A minibinder against an AsnC/Lrp ligand-binding domain

The starting design is a 66-residue minibinder that lays a helix and a strand against its target, a transcription regulator AsnC/Lrp ligand binding domain-containing protein from a marine sediment metagenome. All structures and binding effects described here are predicted by computation; none is measured.

Target sequence: MEKVYVLLKVEVGSEREVLNALDEIPDIKESYQIHGIYDIIIRVEAETLQEFKDVVYKRIKNIDKIRSTLTMICLKEGDVQVGV

Starting design: MSEEDLQEINDLLEEAKENAKRPGEAEKSLKKVGKILKKYYPDGKALEVFFDDGDKKDYYRVPLKN

The two are predicted to dock like this:
Amino acid sequence: MEKVYVLLKVEVGSEREVLNALDEIPDIKESYQIHGIYDIIIRVEAETLQEFKDVVYKRIKNIDKIRSTLTMICLKEGDVQVGV
Amino acid sequence: MSEEDLQEINDLLEEAKENAKRPGEAEKSLKKVGKILKKYYPDGKALEVFFDDGDKKDYYRVPLKN
Repeated sequence: MEKVYVLLKVEVGSEREVLNALDEIPDIKESYQIHGIYDIIIRVEAETLQEFKDVVYKRIKNIDKIRSTLTMICLKEGDVQVGV
Repeated sequence: MSEEDLQEINDLLEEAKENAKRPGEAEKSLKKVGKILKKYYPDGKALEVFFDDGDKKDYYRVPLKN
């Protein structure tokens, strides 16, 4: 099980709408509003990094009102790098 | 993760993004993010970060140290 954090910049005033949409994605285990350049941080669990990239991340990007993303992946020894 | 750590991570990521065009400077901020993450993921060996601002994408990989 791979652990990924995604930070989201959303359109002003759309934070609740985006959070509600994120709740429909079962792979997202935690979501928080934060202050700063990014508005929301989410924790995602996926069986593989490829599943994250091909399935989960695309579902996130389909949510309207998301303007930009930052993805953080904490790699363990021996993990293969997976680009977005 | 504590609210203080989440906020500090967000501040450090903002700093890294502001320094993206300066060699090595973004990585300094990302290494600090990695130290915070090490408290929660002690088995972590590296942090991989992808920025996606629509038409610009940046990639970084920094080691996680004890």

The binder's first strand pairs with a target strand, making backbone hydrogen bonds to target Thr69, Thr71, Ile73 and Leu75. Its first helix rests Ile9 and Leu13 on the target's sheet, while Gln7, Asn10, Glu14 and Lys17 meet the target loop running from Ile34 to Tyr38. Each candidate is made from, and compared with, the working design, the best found so far. Residues belong to the binder unless marked as the target's.

1. L47E with E48L ranks far worse than the starting design. In the first strand, Leu47 originally grazes target Met72 and Ile73, while Glu48 pairs its backbone with target Ile73 and lies against target Leu75. The candidate cannot be placed reliably on the target. Neighbouring strand side chains point opposite ways, so the exchange may put a charge on a face that needs to be nonpolar, but neither mutation can be blamed alone.

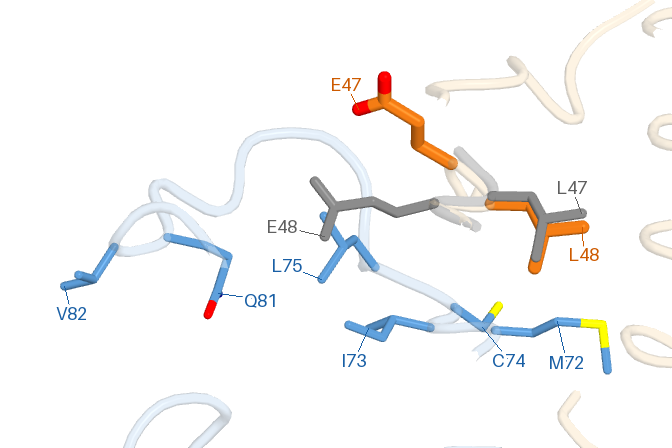
L47E and E48L beside target Met72, Ile73, Cys74 and Leu75, with old side chains in gray, new ones in orange and target residues in blue. Each close-up shows one of several predicted models, with close polar atoms joined by dashes; the text goes by what most predictions agree on, which may be fewer bonds.

2. K45G with L64F ranks worse. Glycine keeps the strand's backbone bond to target Leu75 but gives up the lysine's packing against target Lys76 and Glu77. Loop residue 64, which brushes target Cys74 as leucine, finds no lasting contact as phenylalanine. Lost packing or a more flexible strand could be responsible, though the two mutations are not separated.

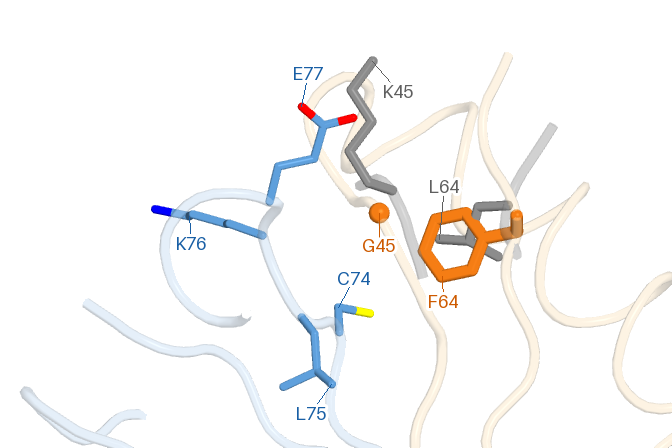
K45G and L64F with target Cys74, Leu75, Lys76 and Glu77.

3. A46Y leaves the ranking essentially unchanged. Like alanine, tyrosine at this strand position makes a backbone bond with target Leu75 and rests against it. Leu37 gains contact with target Cys74, but the ring itself finds no new partner, and Ala46 stays.

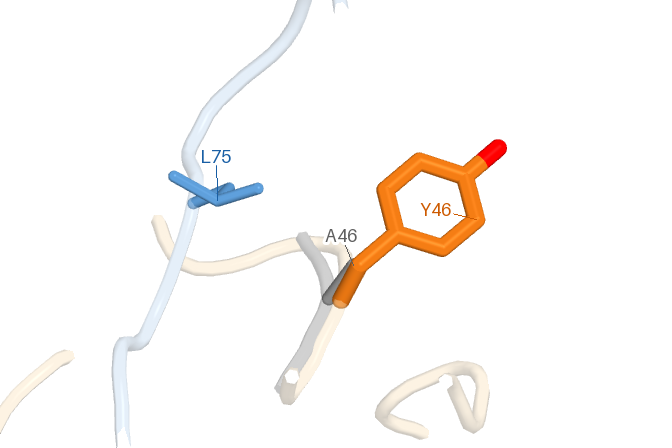
A46Y beside target Leu75.

4. E14K, in the first helix, ranks about the same. Glutamate and lysine both lie against target Ile37. Indifference to a charge reversal suggests that this contact uses the hydrocarbon stem that both side chains have.

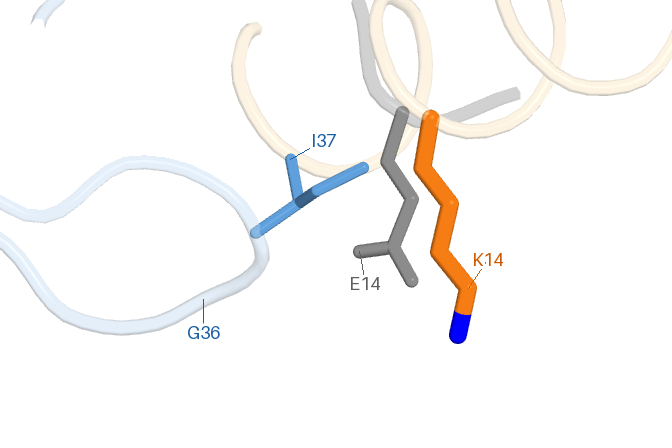
E14K with target Gly36 and Ile37.

5. With A46Q, the candidate ranks roughly level with the working design. Glutamine retains the backbone bond to target Leu75 but loses alanine's packing on that residue, which therefore seems to contribute little.

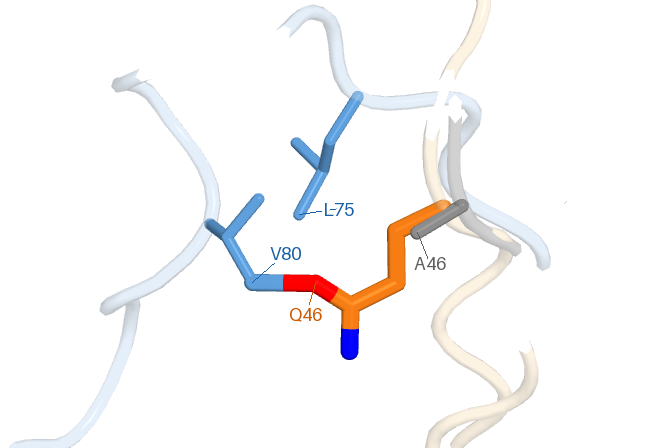
A46Q with target Leu75 and Val80.

6. L47V makes no appreciable difference to the ranking. Valine, a good strand former, settles against target Met72, which leucine only skims. Elsewhere, Asn10 gains contact with target Tyr38 and Ala46 loses its packing on target Leu75. A smaller nonpolar residue appears acceptable here, but it is not carried forward.

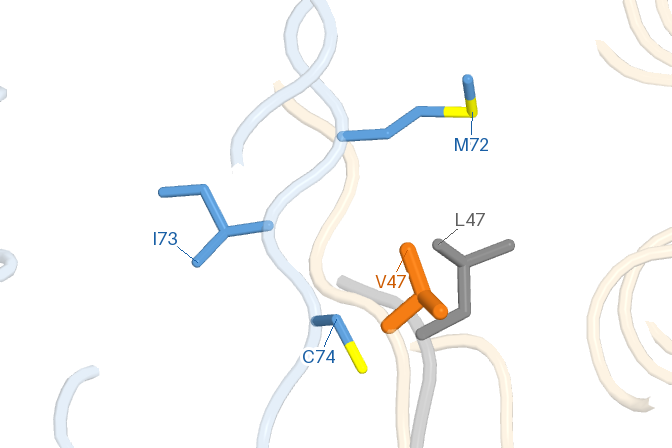
L47V with target Met72, Ile73 and Cys74.

7. L6A ranks better and becomes the working design. Leucine at this first-helix position touches target Tyr32, whereas alanine meets both target Tyr32 and Ile41. Met1 also reaches target Ile41 and gains backbone hydrogen bonds to target Glu30 and Tyr32. The smaller side chain probably lets the binder's amino terminus sit closer to the sheet. That appears to outweigh the loss of Tyr41's hydrogen bond to target Tyr5, and of packing by Leu13 on target Met72 and Ala46 on target Leu75.

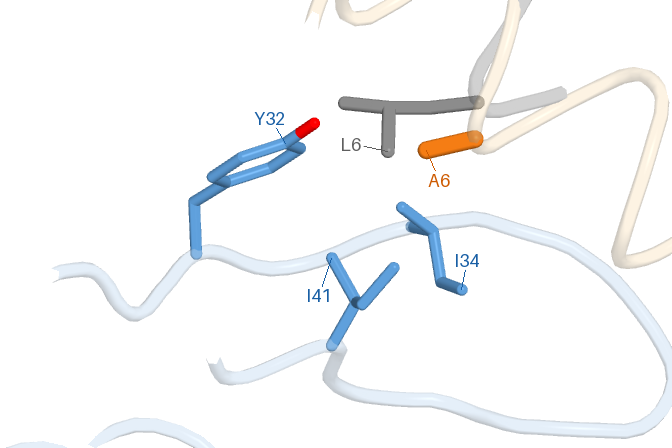
L6A with target Tyr32, Ile34 and Ile41.

8. G44L ranks on a par with the new working design and is not kept. Leucine in this loop leans on target Cys74, which glycine scarcely reaches. Val33 and Leu37 gain target contacts, and Tyr41 regains its bond to target Tyr5. However, Met1 and Ala6 leave target Ile41, and Ser2 loses a backbone bond to target Tyr32, so gains and losses may cancel.

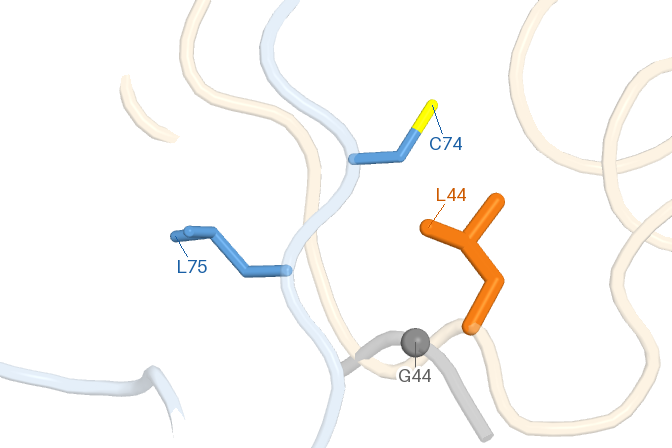
G44L with target Cys74 and Leu75.

9. Q7L, in the first helix, ranks worse. Glutamine lies against target His35 and hydrogen-bonds to its backbone; leucine preserves only the packing. Asn10 also loses its bond to that backbone, and the backbone bonds from Ser2 to target Tyr32 and from Tyr40 to target Lys3 disappear. The target loop's exposed peptide groups probably need a polar partner, which leucine cannot supply.

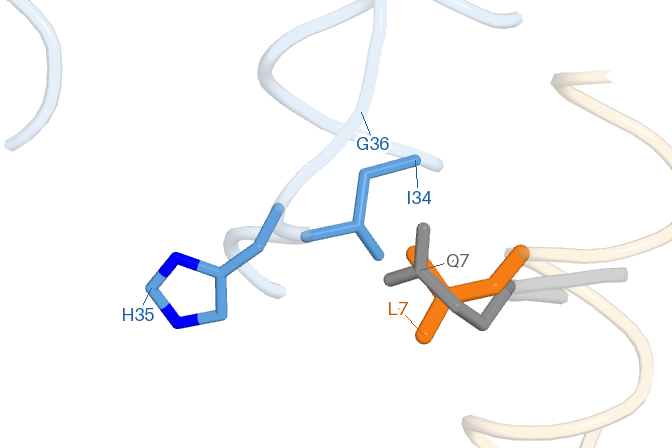
Q7L with target Ile34, His35 and Gly36.

10. The ranking hardly moves with K45Y. Lysine contacts target Lys76, while tyrosine spreads across target Leu75, Lys76 and Glu77 with the backbone pairing intact. The broader contact brings no evident benefit at this end of the strand, and Lys45 remains.

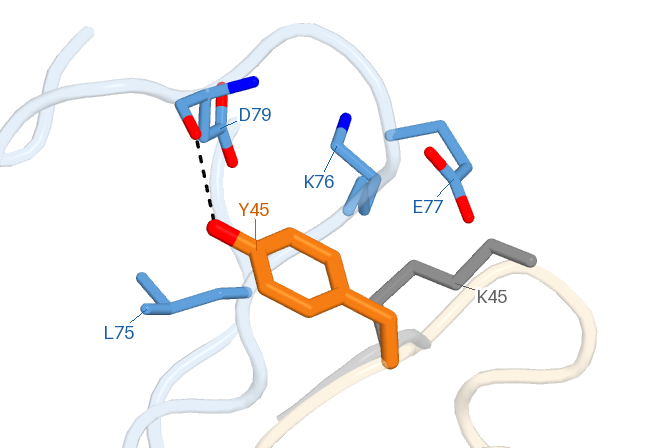
K45Y with target Leu75, Lys76, Glu77 and Asp79.

11. The N10H candidate ranks worse. Asparagine, in the first helix, nestles against target Ile34 and Tyr38 and bonds to the backbone of target His35 and Tyr38. Histidine keeps all of this and adds target Leu7 and Gly36, so its own contacts do not explain the result. The ring may shift the helix, since Met1, Ser2 and Ala6 lose contacts, although G44L incurs those same losses without falling in rank.

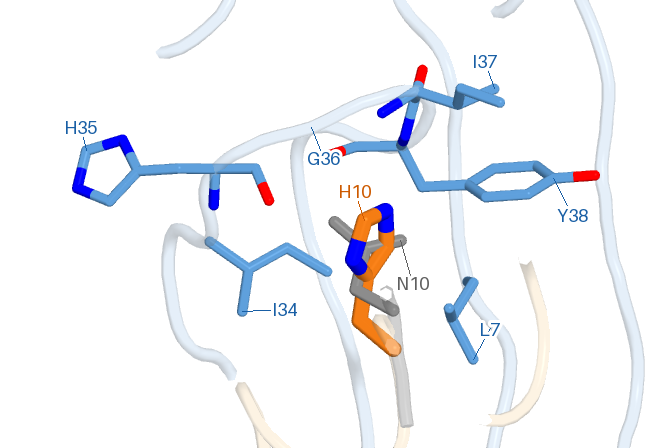
N10H with target Leu7 and the target loop from Ile34 to Tyr38.

12. Q7K ranks worse than the working design. Lysine makes only glancing contact with target His35 and loses glutamine's hydrogen bond to its backbone. Ser2 and Ala6 also lose their contacts with target Tyr32, despite gains elsewhere. Together with Q7L, this suggests that the site favors glutamine's amide over either a hydrocarbon or a long, charged side chain.

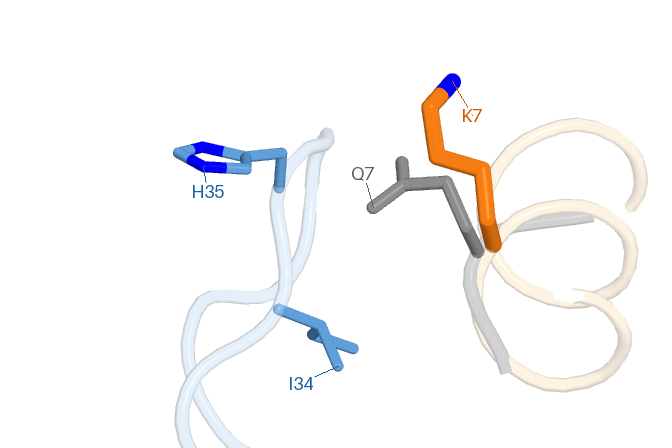
Q7K with target Ile34 and His35.

13. D53N ranks much the same. Aspartate at this strand position lightly touches target Arg67 and Ser68, and asparagine sits more fully against target Ser68. The negative charge seems dispensable despite the nearby arginine, but removing it offers no advantage.

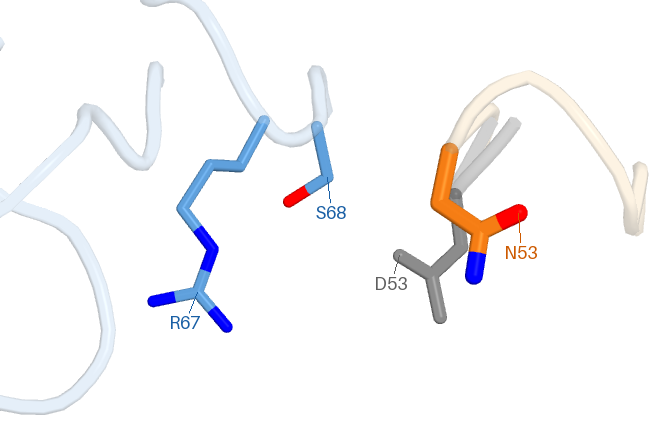
D53N with target Arg67 and Ser68.

14. With N10Y, the candidate ranks far worse. Tyrosine lies against target Ile37 and Tyr38 but forfeits asparagine's hydrogen bonds to the loop backbone. Glu3 now reaches target Ile34 and His35, while Met1 loses its bond to target Glu30, and Ser2 and Ala6 lose target Tyr32. The pattern suggests a helix displaced by an oversized ring, consistent with the milder penalty for histidine.

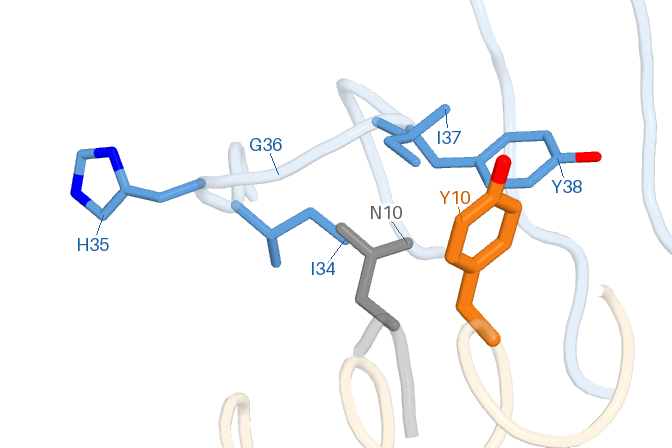
N10Y with the target loop from Ile34 to Tyr38.

15. A46Y, now made alongside Ala6, ranks better and joins the working design. Alanine here offers only its backbone bond to target Leu75; tyrosine keeps that bond and reaches target Glu77 and Gly78. Leu37 and Leu64 also gain packing on target Cys74. The ring's new partners are absent in candidate 3, which may explain the different outcome: a mutation's value can depend on the rest of the design.

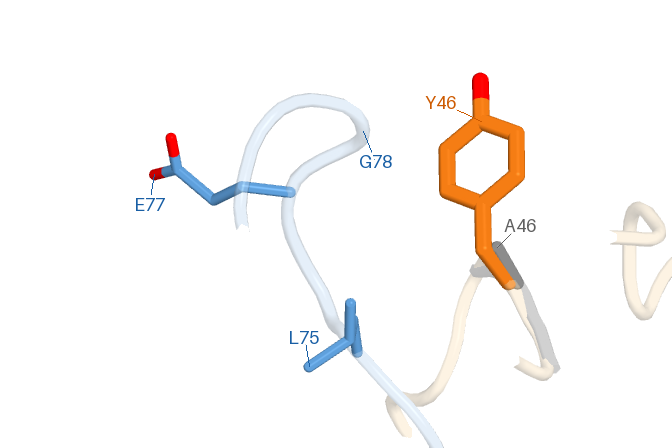
A46Y with target Leu75, Glu77 and Gly78.

16. E3L with D52Q ranks better, and both mutations are retained. In the helix, Leu3 rests on target Tyr32 as glutamate does, but offers the ring a more nonpolar surface. In the strand, Gln52 keeps the backbone pairing with target Thr69 and trades aspartate's salt bridge to target Lys61 for a hydrogen bond to target Tyr57. Either mutation might reduce the cost of drawing a charge out of water, and their shares of the gain are unknown.

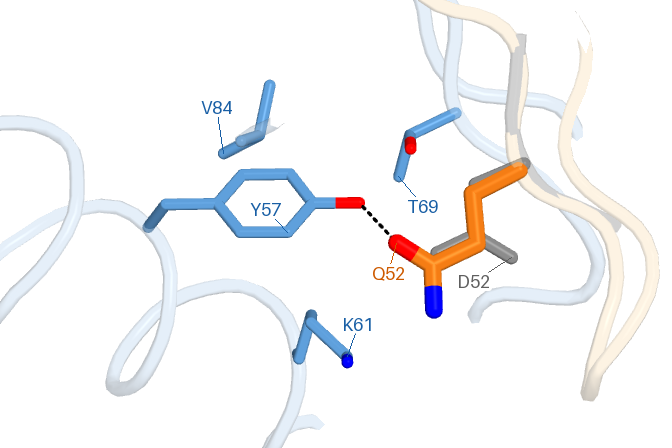
D52Q with target Tyr57, Lys61, Thr69 and Val84.

17. K17Y ranks about level with the working design. Lysine and tyrosine at this helix position both touch target Ile37, and the ring adds no further partner. Lys17 stays.

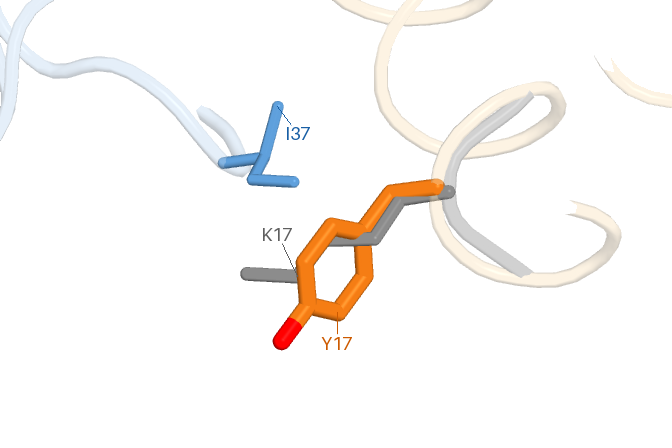
K17Y beside target Ile37.

The best design is candidate 16, which carries E3L, L6A, A46Y and D52Q. It ranks far better than the starting design, and its interface is predicted with confidence.

Final design: MSLEDAQEINDLLEEAKENAKRPGEAEKSLKKVGKILKKYYPDGKYLEVFFQDGDKKDYYRVPLKN

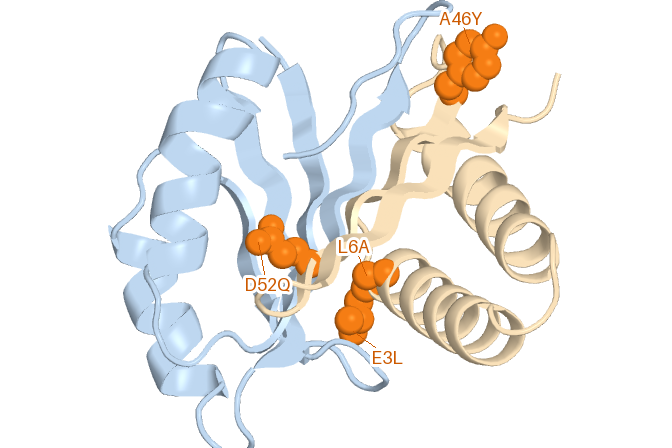
The final complex, with the target in pale blue, the binder in pale orange and the side chains changed by E3L, L6A, A46Y and D52Q as orange spheres.

The predictions favor a binder that pairs its backbone along the target strand from Thr69 to Leu75 and covers the adjoining surface with nonpolar side chains, here Ile9, Leu13, Leu37, Leu47, Val49 and Phe50. In the first helix, they favor a small residue at position 6, beside target Tyr32 and Ile41, and the amides of Gln7 and Asn10, which bond to the target loop's backbone. Leu3 and Gln52 are favored as a pair. Tyr46 helps once Ala6 is present, although its contacts with target Glu77 and Gly78 do not recur in the final model. Positions 14, 17, 44 and 53 tolerate the replacements tried.

The predictions argue against leucine or lysine at position 7, rings at position 10, exchanging the nonpolar and charged residues at 47 and 48, and combining Gly45 with Phe64. Extra contact alone does not reliably improve predicted binding; a close fit that preserves the hydrogen bonds appears to matter more.